The target was the copper resistance protein CopC from Alphaproteobacteria.

Target sequence: MLKSLIVAFSLLAAGPALAQHAHGAQKGPNGGPLEDVAGVHAELVVSGETLTFHVVDEAGKPVDTAGFTGSAMLASGADRKTIQLTAGGQTLAGTAPSTIVKGTAVTLLIKTPAGKSGQAKFTTP

Starting minibinder sequence: SLVSNVLATAKAYAMNIKGSSLEDQKKLIKQLIENVQDMLEDYGDEGSPSKKAIKVILKAVKEKTEKSDNILYYLKAFIKALKILKAQ

A model of the two together, with the target as the first chain:
């Protein structure tokens, strides 16, 4: 009887926490991981050697990235690569020296034209 | 190399910190320190003179930036120390 109550309480407590989307496990419109950075949202999409960050505002509207600066640091074990990102209308993109493998840790650094800066961390899908 | 990777990381953060608000600079320097600590932990050679030197310098930068708003000054000092270490 007491053991049944403890199990029921644990399931109820876990349920609400699992429903909460505020923990940064979000996906963007392109199916890539989505993170908050420098007052915008950035969604990472990887294709071969190319990292692309789709930038949207808090309402989900695309943001013109003209005047943004950014870099991405790719980490696989002790191997590190830093690439510069180029504005592409509503994206920031860059090319790694080799094909980007699934599970690579990526640190995005961006600064807006207004001087707002931030970091976001991703794992490549 | 370890020193080269830490130097590249510090330079990337310096570019972001320059011209940013003090609030953003304080967040970014803490994040840089955490990233370098992770790099040191991932580096398996515990006897490495470079690893030991970076640990000492990083501790000094952490302490100074906790007590001072002049974040970019101490980050530039960290970069200068790393350049000297790399030249050895």

Every structure and outcome reported here is a model's prediction, and none was measured in an experiment.

## Variant 1: N16Q

The complex with the binder bearing N16Q was predicted to be looser than with the starting design, which remained the running best. On binder helix 1, N16 had rested against target L109 and hydrogen-bonded through its backbone to target S117. Q16 kept both interactions, touched target I110 and bonded to the backbone of target K111. These added contacts did not explain the decline.

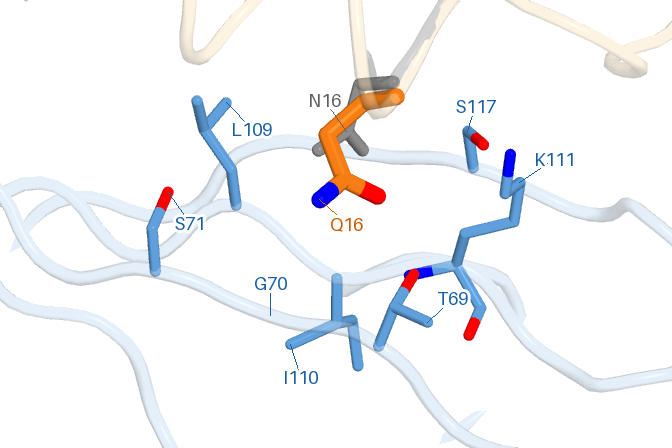
N16Q near target L109, I110, K111 and S117, with the old side chain in gray, the new one in orange and target residues in blue. These views use one predicted model apiece and draw its polar contacts as dashes; the text follows the consensus of the predictions, so the two can differ.

## Variant 2: K18Q

For K18Q, the computed call was no difference, and K18 stayed. This binder loop residue hydrogen-bonded to target K111 through its own backbone before and after the mutation, which probably left the side chain little to contribute.

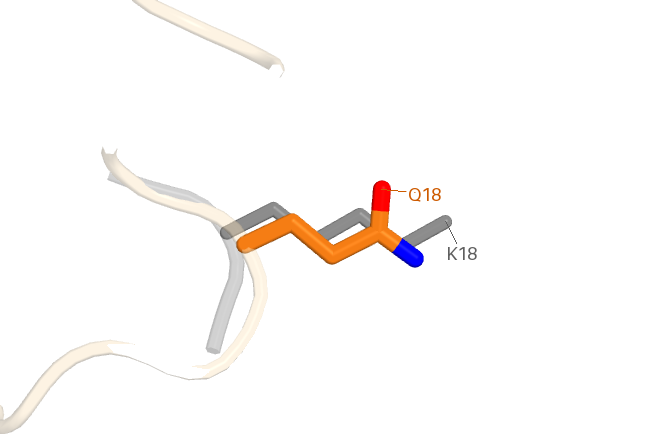
K18Q, with no target residue near enough to be drawn.

## Variant 3: Y13L and D24H

Variant Y13L/D24H behaved in the model as a severely compromised binder and was dropped. Binder Y13, on helix 1, had lain against target M73 and L109 and hydrogen-bonded to target Q119. Binder D24, on helix 2, had formed a salt bridge with target K116 and a hydrogen bond to the backbone of target S117. The variant could not be placed reliably on the target, and the loss could not be assigned to either mutation alone.

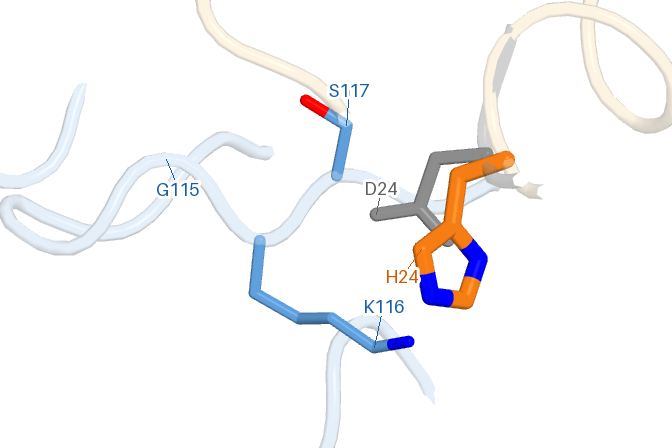
D24H laid onto the earlier design's pose, beside target G115, K116 and S117.

## Variant 4: D24S and L28F

The predicted status of D24S/L28F was affinity greatly diminished versus the running best, so neither mutation was kept. No dependable binding geometry emerged. Serine lacked the charge that binder D24 had paired with target K116. Binder L28, also on helix 2, had sat against target G118, where a phenylalanine ring may have been too bulky. Either change could have been responsible.

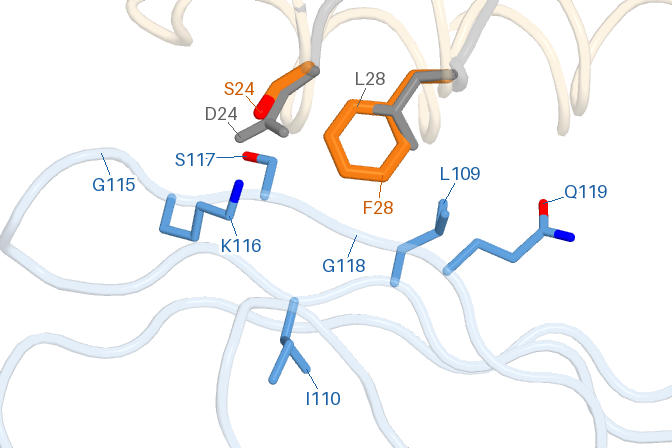
L28F and D24S overlaid on the earlier design's pose, with target K116, S117, G118 and Q119.

## Variant 5: A12N

A12N was predicted to strengthen binding to the target and entered the running best. On binder helix 1, A12 had only grazed target S71 and L109, whereas N12 hydrogen-bonded to target T82 and Q84. An amide plausibly suited these polar strand residues better than a methyl group did. Farther away, binder D42 settled against target loop residues G77 and A78, and binder Y43 against A78, so the gain may not have been wholly local.

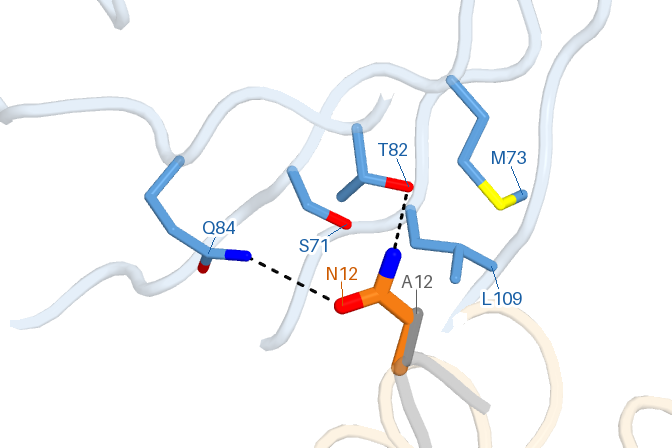
A12N among target S71, M73, T82, Q84 and L109.

## Variant 6: Q31D and D38E

Introduced into the binder, Q31D and D38E gave an improved computed affinity, and both helix 2 mutations were carried forward. Binder position 31 lay against target Q119 before and after. Binder D38 had lacked a steady partner, but E38, longer by a methylene, formed a salt bridge with target K121. Binder N5 also gained a hydrogen bond to the backbone of target R80, and binder M39 met target A78. The salt bridge was a plausible contributor, though neither mutation was tested alone.

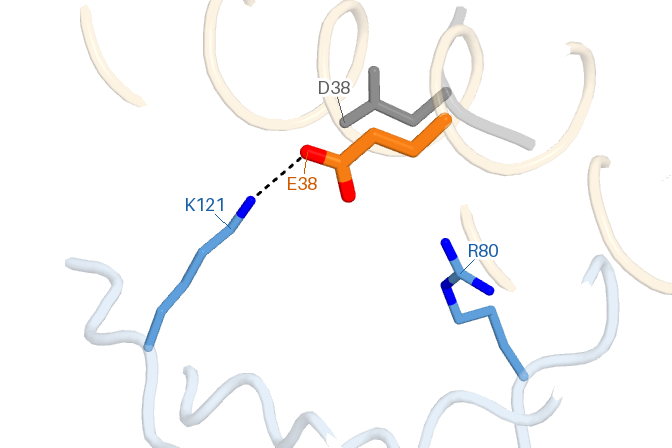
D38E with target R80 and K121.

## Variant 7: N5K

With N5K in the binder, the complex was expected to be far looser than with the running best, and the mutation was discarded. On binder helix 1, N5 had hydrogen-bonded to target D79 and the backbone of target R80, while K5 merely brushed target A78 and R80. Binder Y13, N35 and E38 lost their bonds to target Q119, R80 and K121, respectively. New salt bridges from binder D31 to target K121 and binder D42 to target R80 apparently did not compensate.

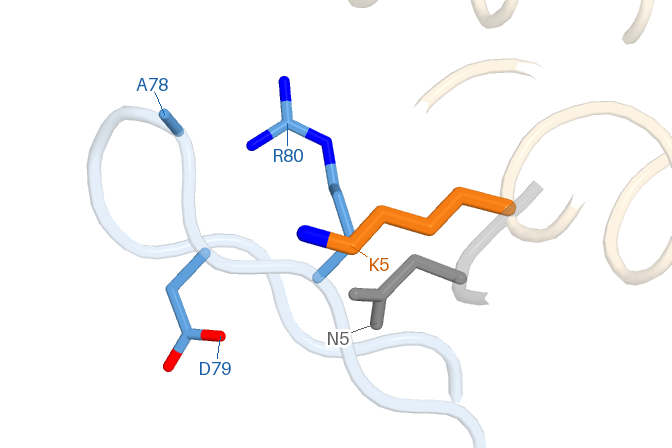
N5K beside target A78, D79 and R80.

## Variant 8: N5D and A10G

For N5D with A10G, the computed call was worse, and the running best stood. Binder D5 touched target R80 but lacked the asparagine's hydrogen bonds. Binder D42 gained a salt bridge to target R80, while binder N16, N35 and M39 lost interactions with target S117, R80 and A78, respectively. Binder position 10 had no lasting target contact in either form, but glycine can destabilize a helix, so either mutation may have contributed.

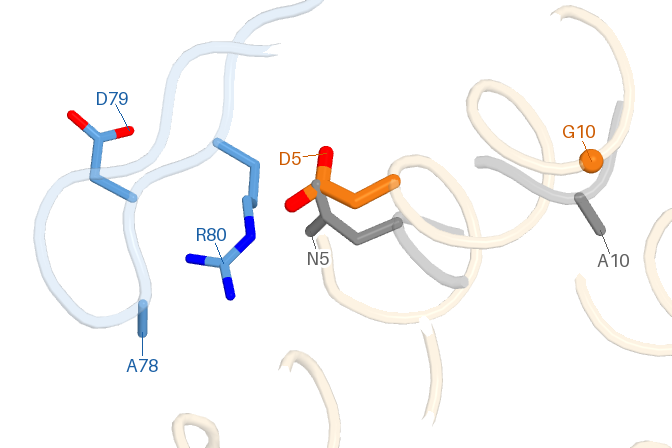
N5D and A10G, with target A78, D79 and R80.

## Variant 9: D24Q

Variant D24Q behaved as a badly compromised binder in the prediction and was set aside. In the running best, binder D24 lay against target S117 and hydrogen-bonded to its backbone. With glutamine, the binder's placement was too uncertain to read contacts from. This single mutation suggested that the aspartate's short reach, its charge or both mattered greatly.

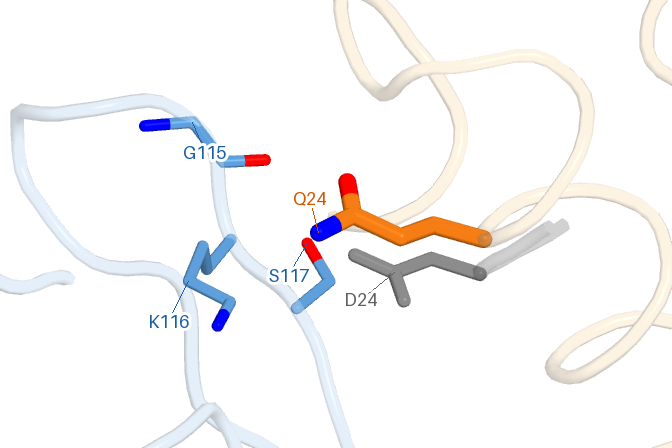
D24Q near target G115, K116 and S117.

## Variant 10: S20H and D24T

The modelled status of S20H/D24T was affinity sharply diminished versus the running best, and the pair was dropped. Binder loop residue S20 and binder D24 had both hydrogen-bonded to target S117. The variant had no trustworthy docked structure. A bulky histidine and a neutral, branched threonine could each have disturbed those bonds, but their effects were not separated.

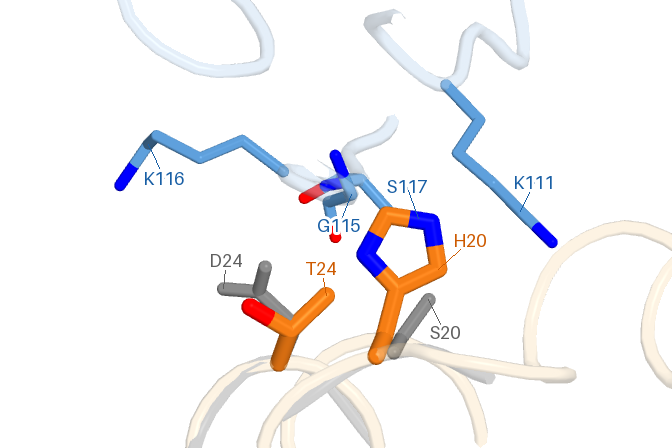
S20H and D24T laid onto the earlier design's pose, near target K111, G115, K116 and S117.

## Variant 11: D24E

D24E was predicted to weaken binding to the target greatly and was not kept. Binder E24 leaned on target K116 and lacked the aspartate's hydrogen bond to the backbone of target S117. Binder N5 also lost its bond to the target R80 backbone, and binder M39 left target A78. Since the charge was unchanged, the site probably depended on exactly where the shorter side chain placed its carboxylate.

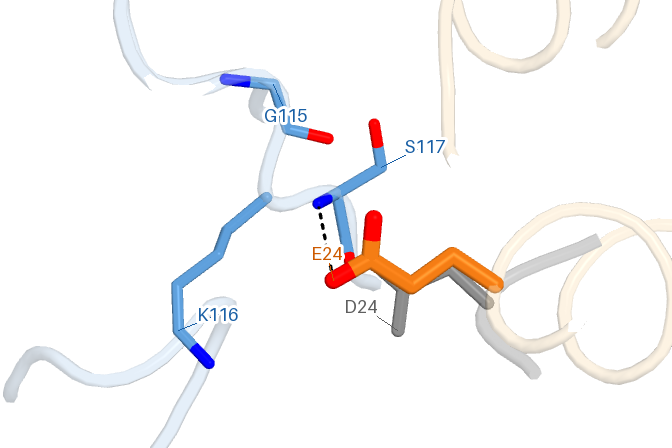
D24E beside target G115, K116 and S117.

## Variant 12: L28Y

Introduced into the binder, L28Y gave a heavily compromised predicted affinity, so L28 stayed. The leucine had fitted against target S117 and G118, while the tyrosine variant could not be positioned with confidence. Glycine lets a neighbouring helix approach a strand closely, and there may have been no room for an aromatic ring. That reading also fitted the variant containing L28F.

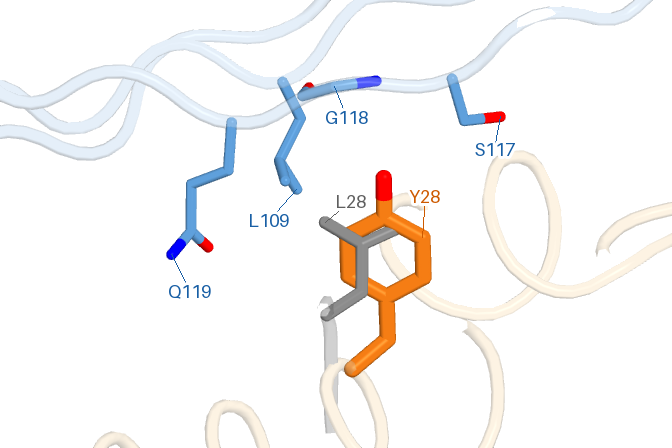
L28Y with target L109, S117, G118 and Q119.

## Variant 13: D31L

The modelled complex with the binder bearing D31L was likely looser than with the running best, and D31 was retained. Both side chains lay against target Q119, so the contacts offered no explanation. A polar residue may simply have been better suited to sit beside that glutamine.

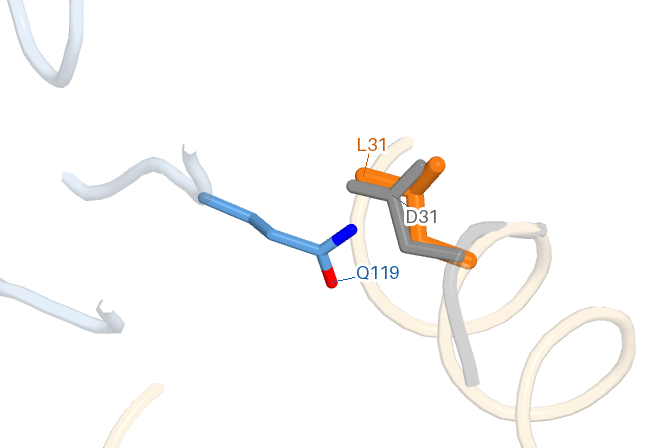
D31L next to target Q119.

## Variant 14: N5W

For N5W, the predicted call was worse, and N5 stayed. Binder W5 spread over target A78, D79 and R80 without the asparagine's hydrogen bonds. Binder N35 gained bonds to target Q119 and K121, and binder D42 a salt bridge to target R80. Along helix 1, however, binder N12, Y13 and N16 lost interactions with target S71, M73 and L109, respectively. Every replacement at binder position 5 had removed its hydrogen bonds, suggesting that neither charge nor bulk could stand in for them.

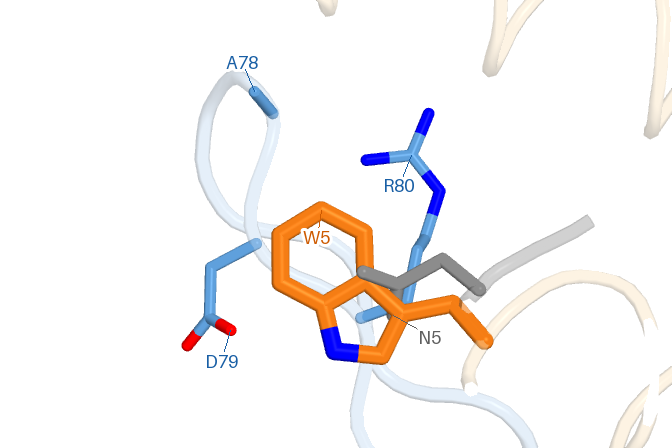
N5W beside target A78, D79 and R80.

## Variant 15: N16Y

Variant N16Y behaved as an improved binder in the model and became the running best. Binder N16 had touched target L109 and, in this background, bonded to the backbone of target I110. Y16 lay across target G70, L109, I110 and K111 and hydrogen-bonded to the side chain and backbone of target S71. Its own backbone bond to target S117 persisted, although binder D24 no longer pressed against that residue. A broad ring tipped with a hydroxyl probably bridged these strands in a way that asparagine and glutamine could not.

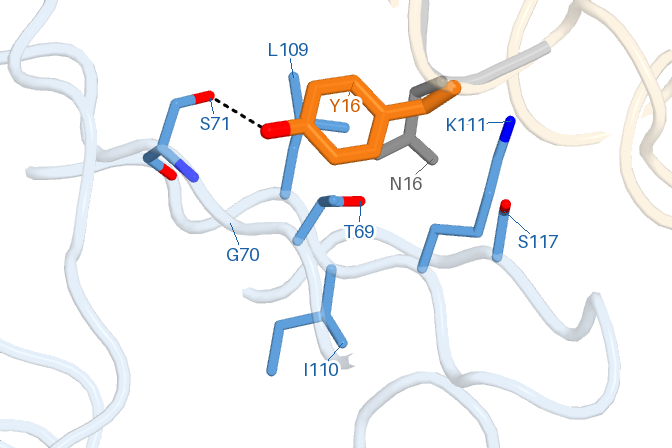
N16Y among target G70, S71, L109, I110, K111 and S117.

## Variant 16: N12S

The computed status of N12S was affinity retained from the running best, which kept N12. By now, binder N12 hydrogen-bonded to target S71 and touched target M73, whereas S12 bonded to target T82. Binder T9 picked up contact with target M73, and binder Y16 added interactions with target G70 and S71. These exchanges may have roughly cancelled.

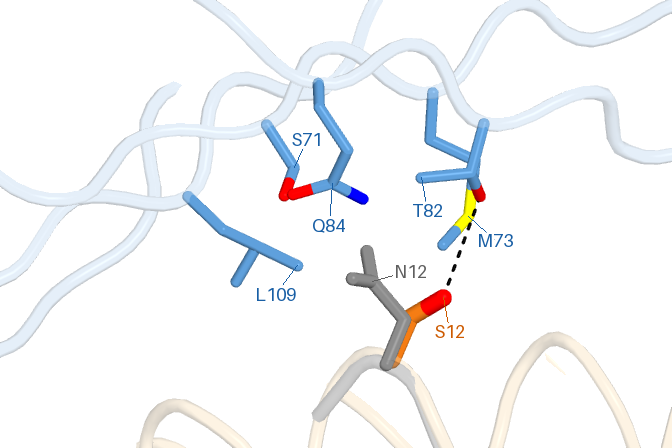
N12S with target S71, M73, T82, Q84 and L109.

## Variant 17: K18R

K18R was predicted to leave binding to the target essentially unchanged and was not adopted. Binder R18 kept the backbone hydrogen bond to target K111. As with glutamine, the result suggested that this loop position acted mainly through its backbone.

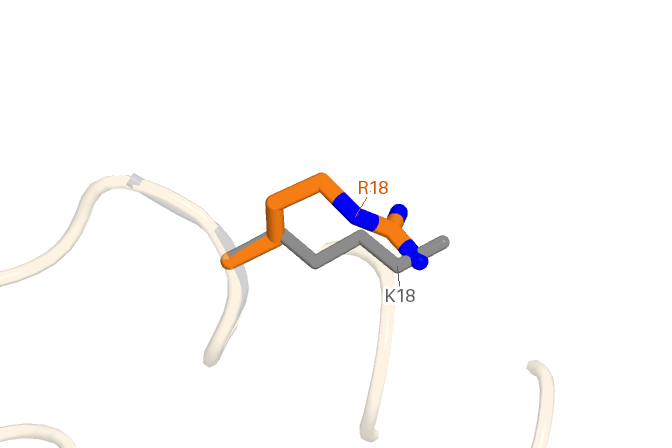
K18R, with no target residue close enough to appear.

## The final design

The overall best was variant 15, carrying A12N, N16Y, Q31D and D38E. It was predicted to bind far better than the starting design, and its interface was modelled with confidence.

Final sequence: SLVSNVLATAKNYAMYIKGSSLEDQKKLIKDLIENVQEMLEDYGDEGSPSKKAIKVILKAVKEKTEKSDNILYYLKAFIKALKILKAQ

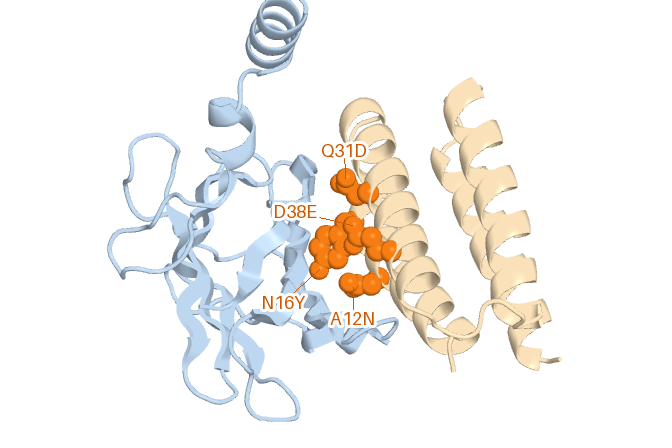
The whole final complex, with the target in pale blue, the binder in pale orange and side chains that differ from the start as orange spheres.

## What the target wanted from a binder

On binder helix 1, the predictions favored tyrosine at position 16, covering the target strands around L109 and bonding to target S71. Binder Y13 lay over target M73, L109 and Q119, though it was never changed alone. Binder position 12 suited a small polar residue, either asparagine or serine. Binder position 5 did best as asparagine, bonded to target D79 and R80.

On binder helix 2, they favored aspartate at 24 for the backbone of target S117, leucine at 28 against target G118, and aspartate over leucine at 31. Glutamate at binder position 38 reached target K121, but its benefit was seen only together with Q31D. In the binder loop, S20 bonded to target S117, while position 18 accepted lysine, glutamine or arginine about equally.

The predictions argued against replacing binder D24, even with glutamate, and against an aromatic ring at binder position 28, lysine or tryptophan at 5, and glutamine at 16. Added bulk or matching charge was not enough in itself, and the favored side chains appeared to be those whose length and shape fitted the particular target groups in front of them.